Replacements in a nanobody designed against a Prevotella transglycosylase SLT domain-containing protein

The starting design is a 125-residue nanobody that rests its three CDR loops and one framework face against a Prevotella transglycosylase SLT domain-containing protein. All structures and binding effects described here are computed rather than measured.

Target sequence: MMLAFVSTGANAANENDDFDWSPVVDAIIHVESRGNANARNGQYVGVLQMSPTVVKAVNQILKQKGLKRRFSLADRYSVSKSREMFEIFMSYYNPNNSIEKAIRMWKGGTGYSIRATQKYFRKVMQHIDFD

Starting design: QVQLVESGGGVVQPGRSLRLSCAASGSISSFLAMGWYRQAPGKQRELVASIFKKKDRTNYADSVKGRFTISRDNSKNTMYLQMNSLKPEDTAVYYCYAQSWDKEPSSGRGFYNYWGQGTQVTVSS

Computed backbone of the complex, before any changes:
């Protein structure tokens, strides 16, 4: 009785977006950092070259969903936590799970330009392995 | 331009099975990803299952794991969703979707998203 009711909120968050982003994320990681979890470029760090703004957005999504979990800026150095943050971000901003939107939005933000992101988009698509 | 048409929906009692089909008007062998979404009245649309191009790599929402199976048949240009042990909470409009990428598009496009019109599934006594 107590255990089931206490934990239901956390389980709901982990079920929000079950689209398998792994092939896309692997390609983005290759393009962004070549897999270097310690990569830094100004405010962008880790395998996904994530900004502090993305971490803040992910925490706001979790709050809106009524979830207690939060990520720190240091979590960007963790490959597994960076992948989780990507998936949470896409579950909110990309609910139709468009592969094109995921790639362009990662480069250009939620208001991305097709033209400005075209070179990046084509580069990422060349590294995607859907096997 | 490819069109997707769902079929196989209907009204069934709890515990029964249905098989949805998503027929494409063109070849599906080049699709990167295909899948099913559902939307119940007053709820947000949610992903149910997805299948990727090669090796039929599949993924399922936790609420349907072990009960639903996604598959595709490239020779018939059709994707399927086998829905077993249906529950009232599975009641929704089910939409198929697909995404394709043409590295060397003759028209300059390259990435395409396709959605079906939906088929109703109702699970009730």
């Amino acid at each position: 009785m107590m255990l089931a009711f206490v934990s239901t909120g956390a389980n709901a968050a982990n079920e929000n977006d079950d689209f398998d982003w792994s092939p896309v994320v692997d390609a983005i990681i290759h393009v962004e950092s070549r897999g270097n979890a310690n990569a830094r470029n100004g405010q962008y760090v880790g395998v996904l070259q994530m900004s502090p703004t993305v971490v803040k957005a992910v925490n706001q999504i979790l709050k809106q969903k009524g979830l207690k979990r939060r990520f720190s800026l240091a979590d960007r150095y963790s490959v597994s936590k960076s992948r989780e943050m990507f998936e949470i971000f896409m579950s909110y901003y990309n609910p139709n799970n468009s592969i094109e939107k995921a790639i362009r939005m990662w480069k250009g933000g939620t208001g991305y330009s097709i033209r400005a992101t075209q070179k990046y988009f084509r580069k990422v698509m060349q590294h995607i392995d859907f096997d | 331009q490819v069109q997707l048409v769902e079929s196989g929906g209907g009204v069934v009692q709890p515990g029964r099975s249905l098989r949805l089909s998503c027929a494409a008007s063109g070849s599906i062998s080049s699709f990167l990803a295909m899948g099913w979404y559902r939307q119940a009245p007053g709820k947000q649309r949610e992903l149910v299952a997805s299948i990727f191009k090669k090796k039929d790599r599949t993924n399922y929402a936790d609420s349907v794991k072990g009960r639903f199976t996604i598959s595709r048949d490239n020779s018939k240009n059709t994707m399927y969703l086998q829905m077993n042990s249906l529950k009232p909470e599975d009641t929704a409009v089910y939409y198929c979707y697909a995404q394709s990428w043409d590295k060397e598009p003759s028209s300059g496009r390259g990435f395409y998203n396709y959605w079906g019109q939906g088929t109703q599934v109702t699970v009730s006594s």

Numbering is sequential along each chain. Binder Q99, W101 and F111 in CDR3 cover a hydrophobic patch of target I99, F121 and M125. In CDR2, F52 lies against target F19, D20 and F130, and R57 forms a salt bridge with target D20. Framework Y37, R45 and W115 meet the target loop around N96. Each trial modifies the best design so far, the incumbent.

Trial 1 combines L32M and N113R. Binder L32 touches target F130, while N113 grazes target S98 and E100. We would expect binding to be far weaker than the incumbent's. Arginine hydrogen-bonds to target S98, but methionine shifts to target M125 and I128, and binder F52 also leaves F130. Uncovering that target ring may be the cost.

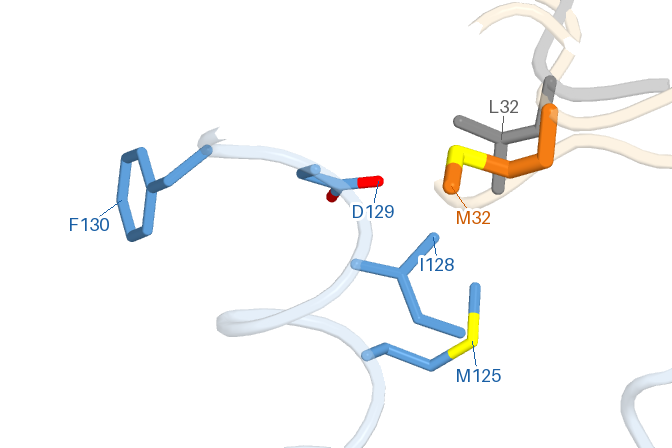
L32M near target M125, I128 and F130, with the old side chain gray, the new one orange and target residues blue. In every panel, a dashed line is a polar contact in that particular model; a bond that most other predictions lack is treated as absent in the text.

Trial 2, F111K, replaces a ring touching target I99, E100, F121 and M125. Should the binder carry it, predicted affinity falls sharply. No reliable binding geometry emerges, plausibly because a charge suits this mostly hydrophobic patch poorly.

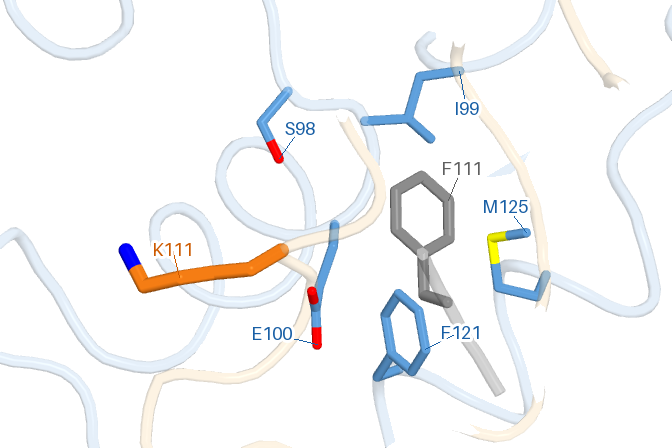
F111K overlaid on the earlier pose, with target I99, E100, F121 and M125.

Trial 3 pairs K55T with W101K. Binder K55 brushes target D131, and W101 rests on target F121 and M125. The prediction is that binding is well down. The variant cannot be placed with confidence. Losing the aromatic surface is a likely cause, though K55T may contribute.

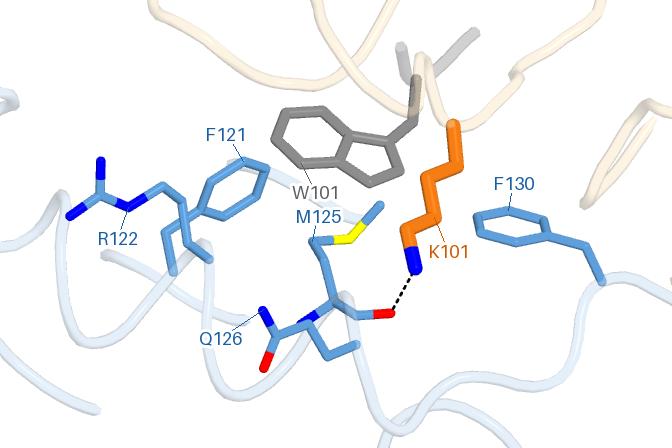
W101K beside target F121, M125 and F130.

Trial 4 makes K55R and W101F, at the same contacts with target D131, F121 and M125. The prediction flags a large possible affinity loss. The placement is uncertain, so contacts cannot show which of these conservative replacements is responsible.

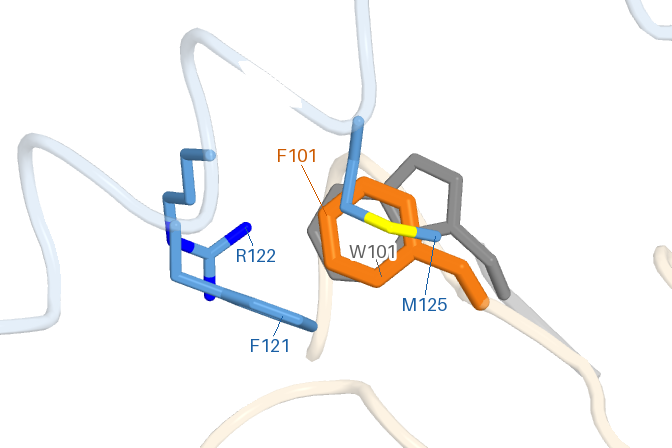
W101F beside target F121, R122 and M125.

Trial 5 introduces L32P, where leucine touches target F130, and F111Q, where phenylalanine covers the hydrophobic patch. The computed verdict is a severely impaired binder. No dependable pose is found; proline may distort CDR1, and glutamine may be too polar for the patch.

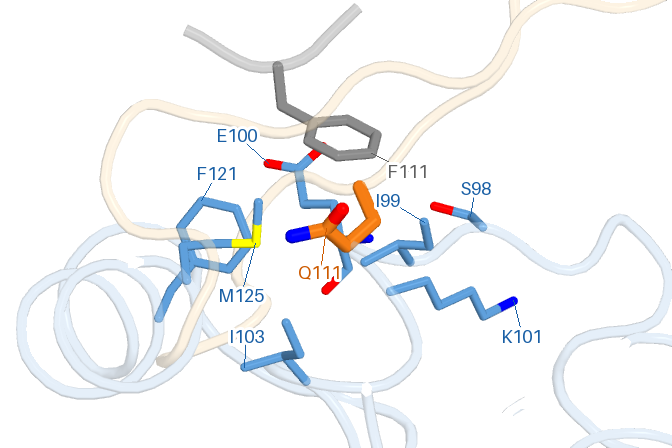
F111Q overlaid on the earlier pose, with target I99, F121 and M125.

Trial 6 joins K53S, at a glancing contact with target F130, to F111E, at the ring touching target I99, E100, F121 and M125. Modelled binding goes down steeply. The complex is unresolved, but glutamate could be repelled by target E100 while also losing hydrophobic contact.

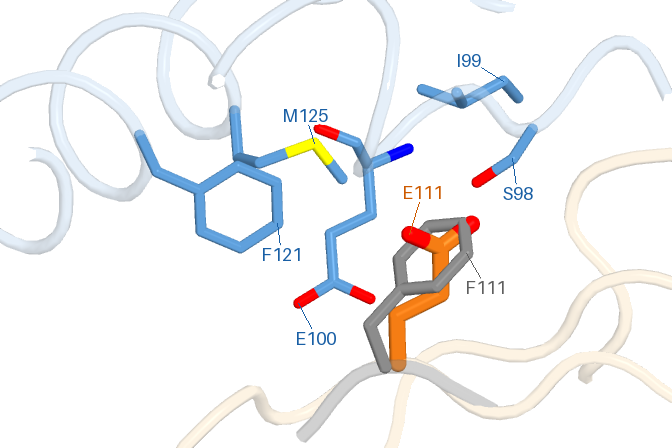
F111E overlaid on the earlier pose, with target I99, E100 and F121.

Trial 7 makes F52N and Q99R. Binder F52 contacts target F19, D20 and F130, and Q99 hydrogen-bonds to the backbone of target N97 and I99. We would expect much weaker binding than the incumbent's. No trustworthy pose results. Removing the ring or disrupting those backbone bonds could each be damaging.

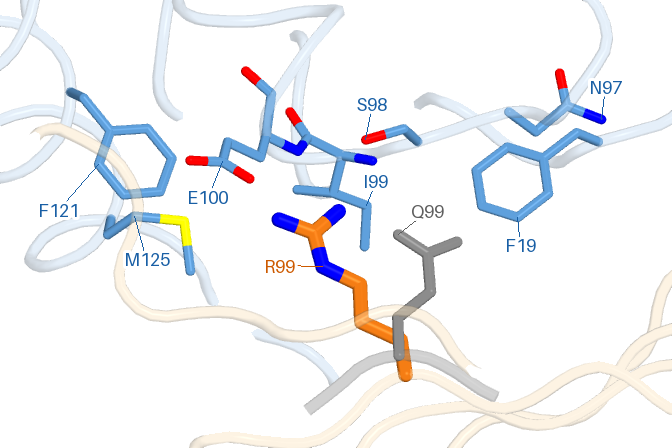
Q99R overlaid on the earlier pose, with target N97, S98 and I99.

Trial 8, R109S, changes a CDR3 arginine that has no lasting target contact. With this replacement, predicted affinity rises, and the variant becomes the incumbent. Serine hydrogen-bonds to target E100, though the benefit may instead come from removing a bulky cation near target R104.

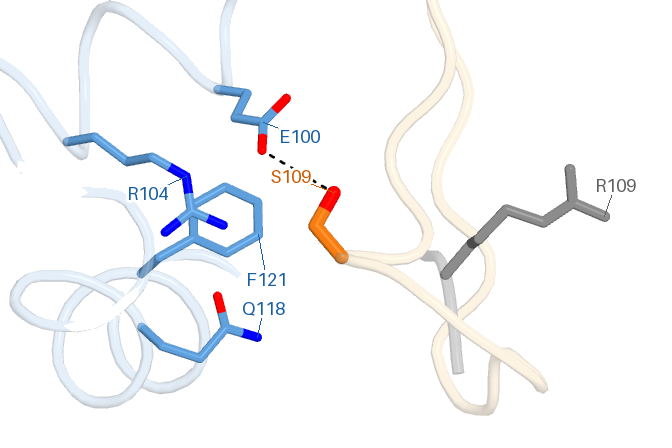
R109S with target E100, R104 and F121, the old binder overlaid on the new pose.

Trial 9 combines L32I and F52W. Both old residues touch target F130, and F52 also meets target F19, D20 and P23. The computed call is that binding is up, and both are carried forward. Each new side chain reaches target I99, and tryptophan adds target V24 and a hydrogen bond to the D20 backbone. Binder K54 gains a salt bridge to target D129. Fuller packing probably helps, although the credit cannot be divided.

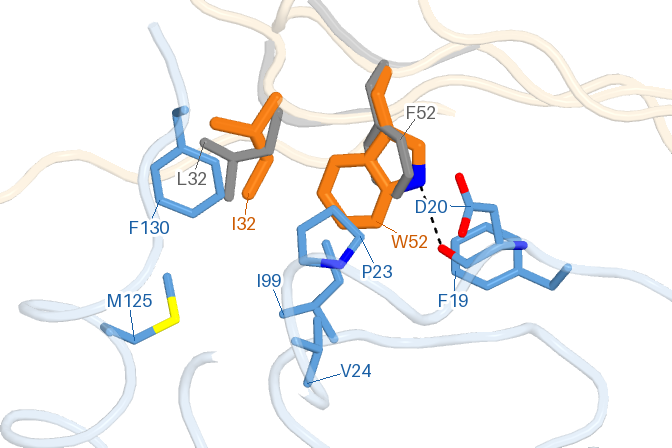
F52W and L32I among target F19, D20, V24, I99 and F130.

Trial 10 tests W101F alone, where tryptophan now lies against target M125 and F130. The prediction flags a possible affinity loss. Phenylalanine keeps both contacts and adds target F121, but binder K54 loses its backbone hydrogen bond to target F130. The smaller ring may support this end of the target less well.

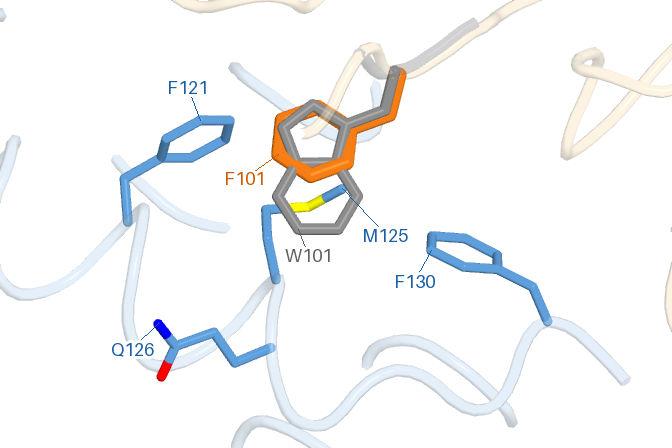
W101F beside target F121, M125 and F130.

Trial 11, S109G, removes the hydroxyl bonded to target E100. The modelled verdict is an equivalent binder, and serine stays. Glycine makes no persistent contact, suggesting that the earlier gain owes more to removing arginine than to the hydrogen bond.

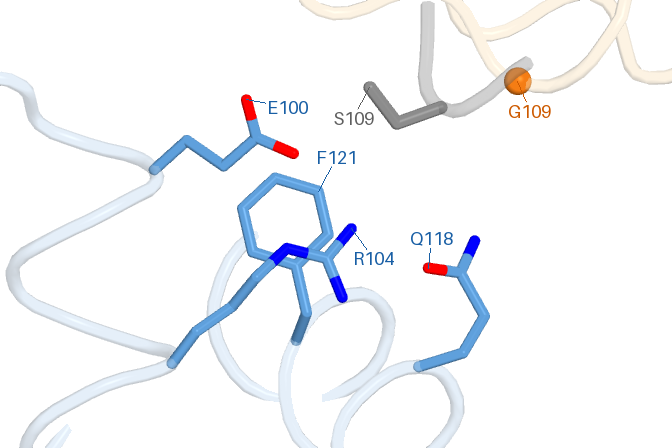
S109G near target E100, R104 and F121.

Trial 12 makes K54Y and W101I. Binder K54 lies along target D129, F130 and D131, and W101 touches target M125 and F130. Predicted binding goes far down. The pose changes, with tyrosine meeting target D20, S22 and P23 and the D129 salt bridge gone. Isoleucine keeps tryptophan's partners, but its smaller surface could matter alongside the lost charge.

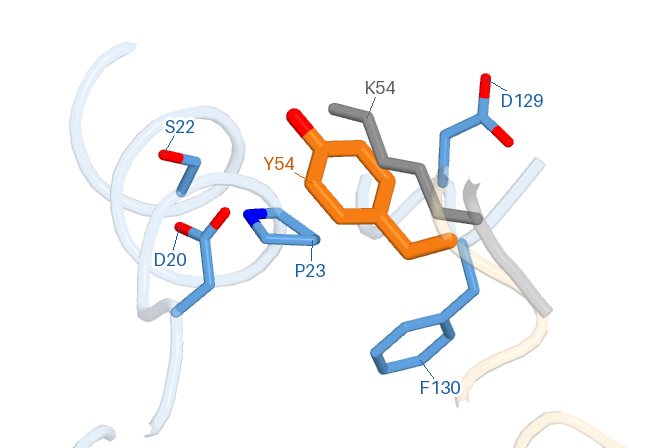
K54Y with target D20, P23, D129 and F130, the old binder overlaid on the new pose.

Trial 13 pairs F111H, on the hydrophobic patch, with N113Q, at a light contact with target S98. We would expect binding on par with that of the incumbent, which stays. Histidine touches only target E100, while glutamine contacts target S98 and hydrogen-bonds to the N96 backbone. These additions may offset the lost packing.

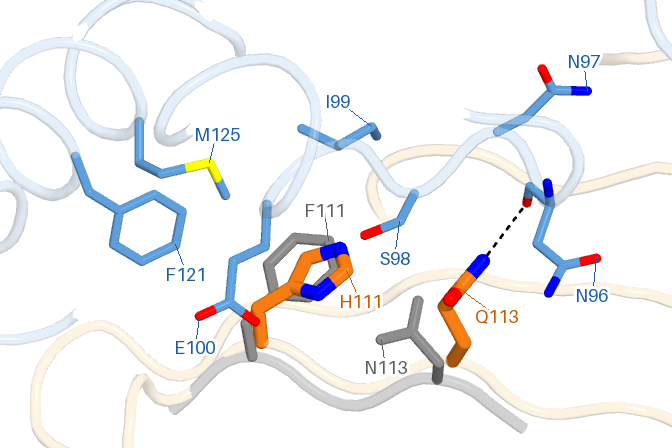
F111H and N113Q near target N96, S98, E100 and F121.

Trial 14 makes F111L and N113E, where phenylalanine touches target I99, E100, F121 and M125 and asparagine skims target S98. Should the binder carry both, predicted affinity rises, making this the new incumbent. Leucine preserves the ring's contacts, so aromaticity appears unnecessary here. Glutamate hydrogen-bonds to target S98, and binder D62 gains a backbone hydrogen bond to target D18. Either replacement could supply the gain.

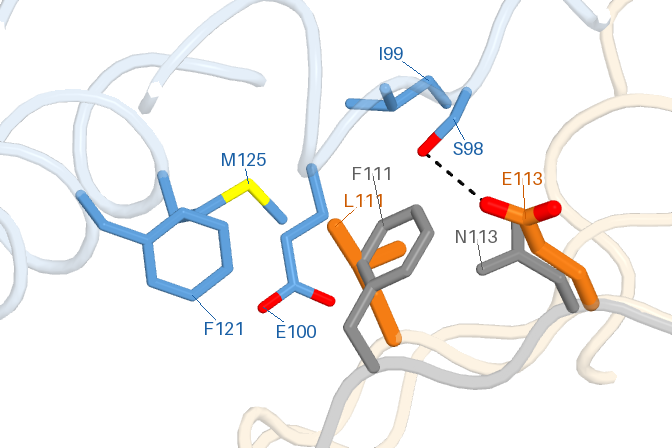
F111L and N113E near target S98, I99, F121 and M125.

Trial 15 combines S50A and W101Y. Binder S50 touches target F19, and W101 touches target M125 and F130. The computed call is that binding is flat, and neither is kept. Both new residues retain those partners. Binder K54 loses its backbone bond to target F130 here too, so that bond alone seems insufficient to explain the W101F result.

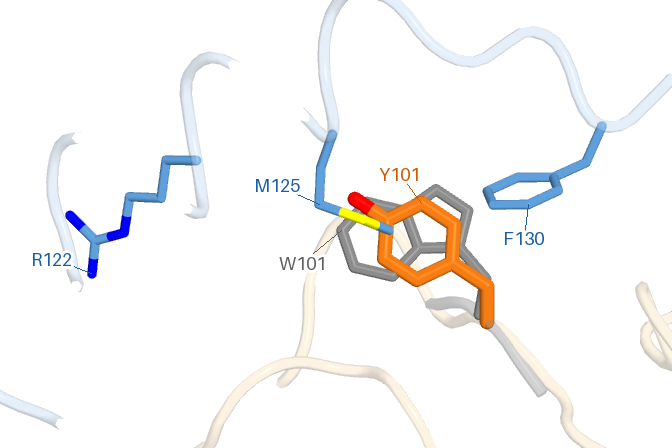
W101Y beside target R122, M125 and F130.

Trial 16 introduces K53G and W101P. Binder K53 now forms a salt bridge with target D131, while W101 covers target M125 and F130. The prediction flags a major possible affinity loss. No convincing pose remains, perhaps because the pair removes both a charge and a ring while altering two loop backbones.

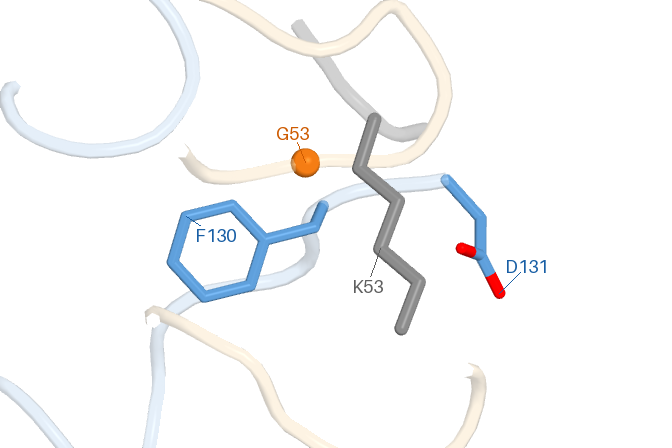
K53G near target F130 and D131.

Trial 17 makes I32F and K54R. Binder I32 touches target I99 and F130, and K54 bonds to target D129 and the F130 backbone. Modelled binding goes down markedly. Phenylalanine keeps isoleucine's partners and arginine keeps the salt bridge, but position 54 loses target F130, and binder Y37 loses its bond to the target N96 backbone. The extra bulk may unseat the interface.

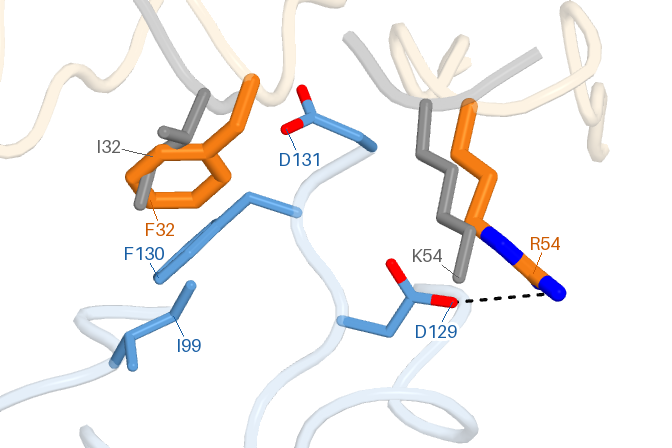
K54R and I32F among target I99, D129, F130 and D131.

The best design is that of trial 14, carrying L32I, F52W, R109S, F111L and N113E. It is predicted to bind far better than the starting design, with a confidently modelled interface.

Final design: QVQLVESGGGVVQPGRSLRLSCAASGSISSFIAMGWYRQAPGKQRELVASIWKKKDRTNYADSVKGRFTISRDNSKNTMYLQMNSLKPEDTAVYYCYAQSWDKEPSSGSGLYEYWGQGTQVTVSS

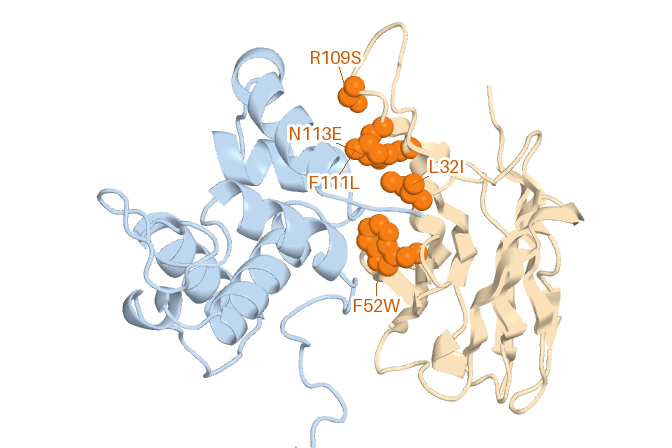
The final complex, with the target pale blue, the binder pale orange and side chains that differ from the start as orange spheres.

The predictions favor a binder that covers target F19, I99, F121, M125 and F130 with well-fitted hydrophobic side chains: isoleucine at 32 together with tryptophan at 52, leucine at 111, and a large aromatic at 101, either tryptophan or, alongside S50A, tyrosine. Around this core they favor binder K53 and K54 facing target D131 and D129, a small residue at 109, and glutamate at 113, tested only with L111, against target S98. Binder Q99 retains its hydrogen bonds to the target backbone, and Y37, R45 and R57 supply polar contacts that were never varied.

The predictions disfavor charge at binder position 111, arginine at 109 and phenylalanine at 101. On the evidence of paired replacements only, they also argue against non-aromatic residues at 101, methionine, proline or phenylalanine at 32, asparagine at 52 with arginine at 99, and replacing the lysines at 53 and 54.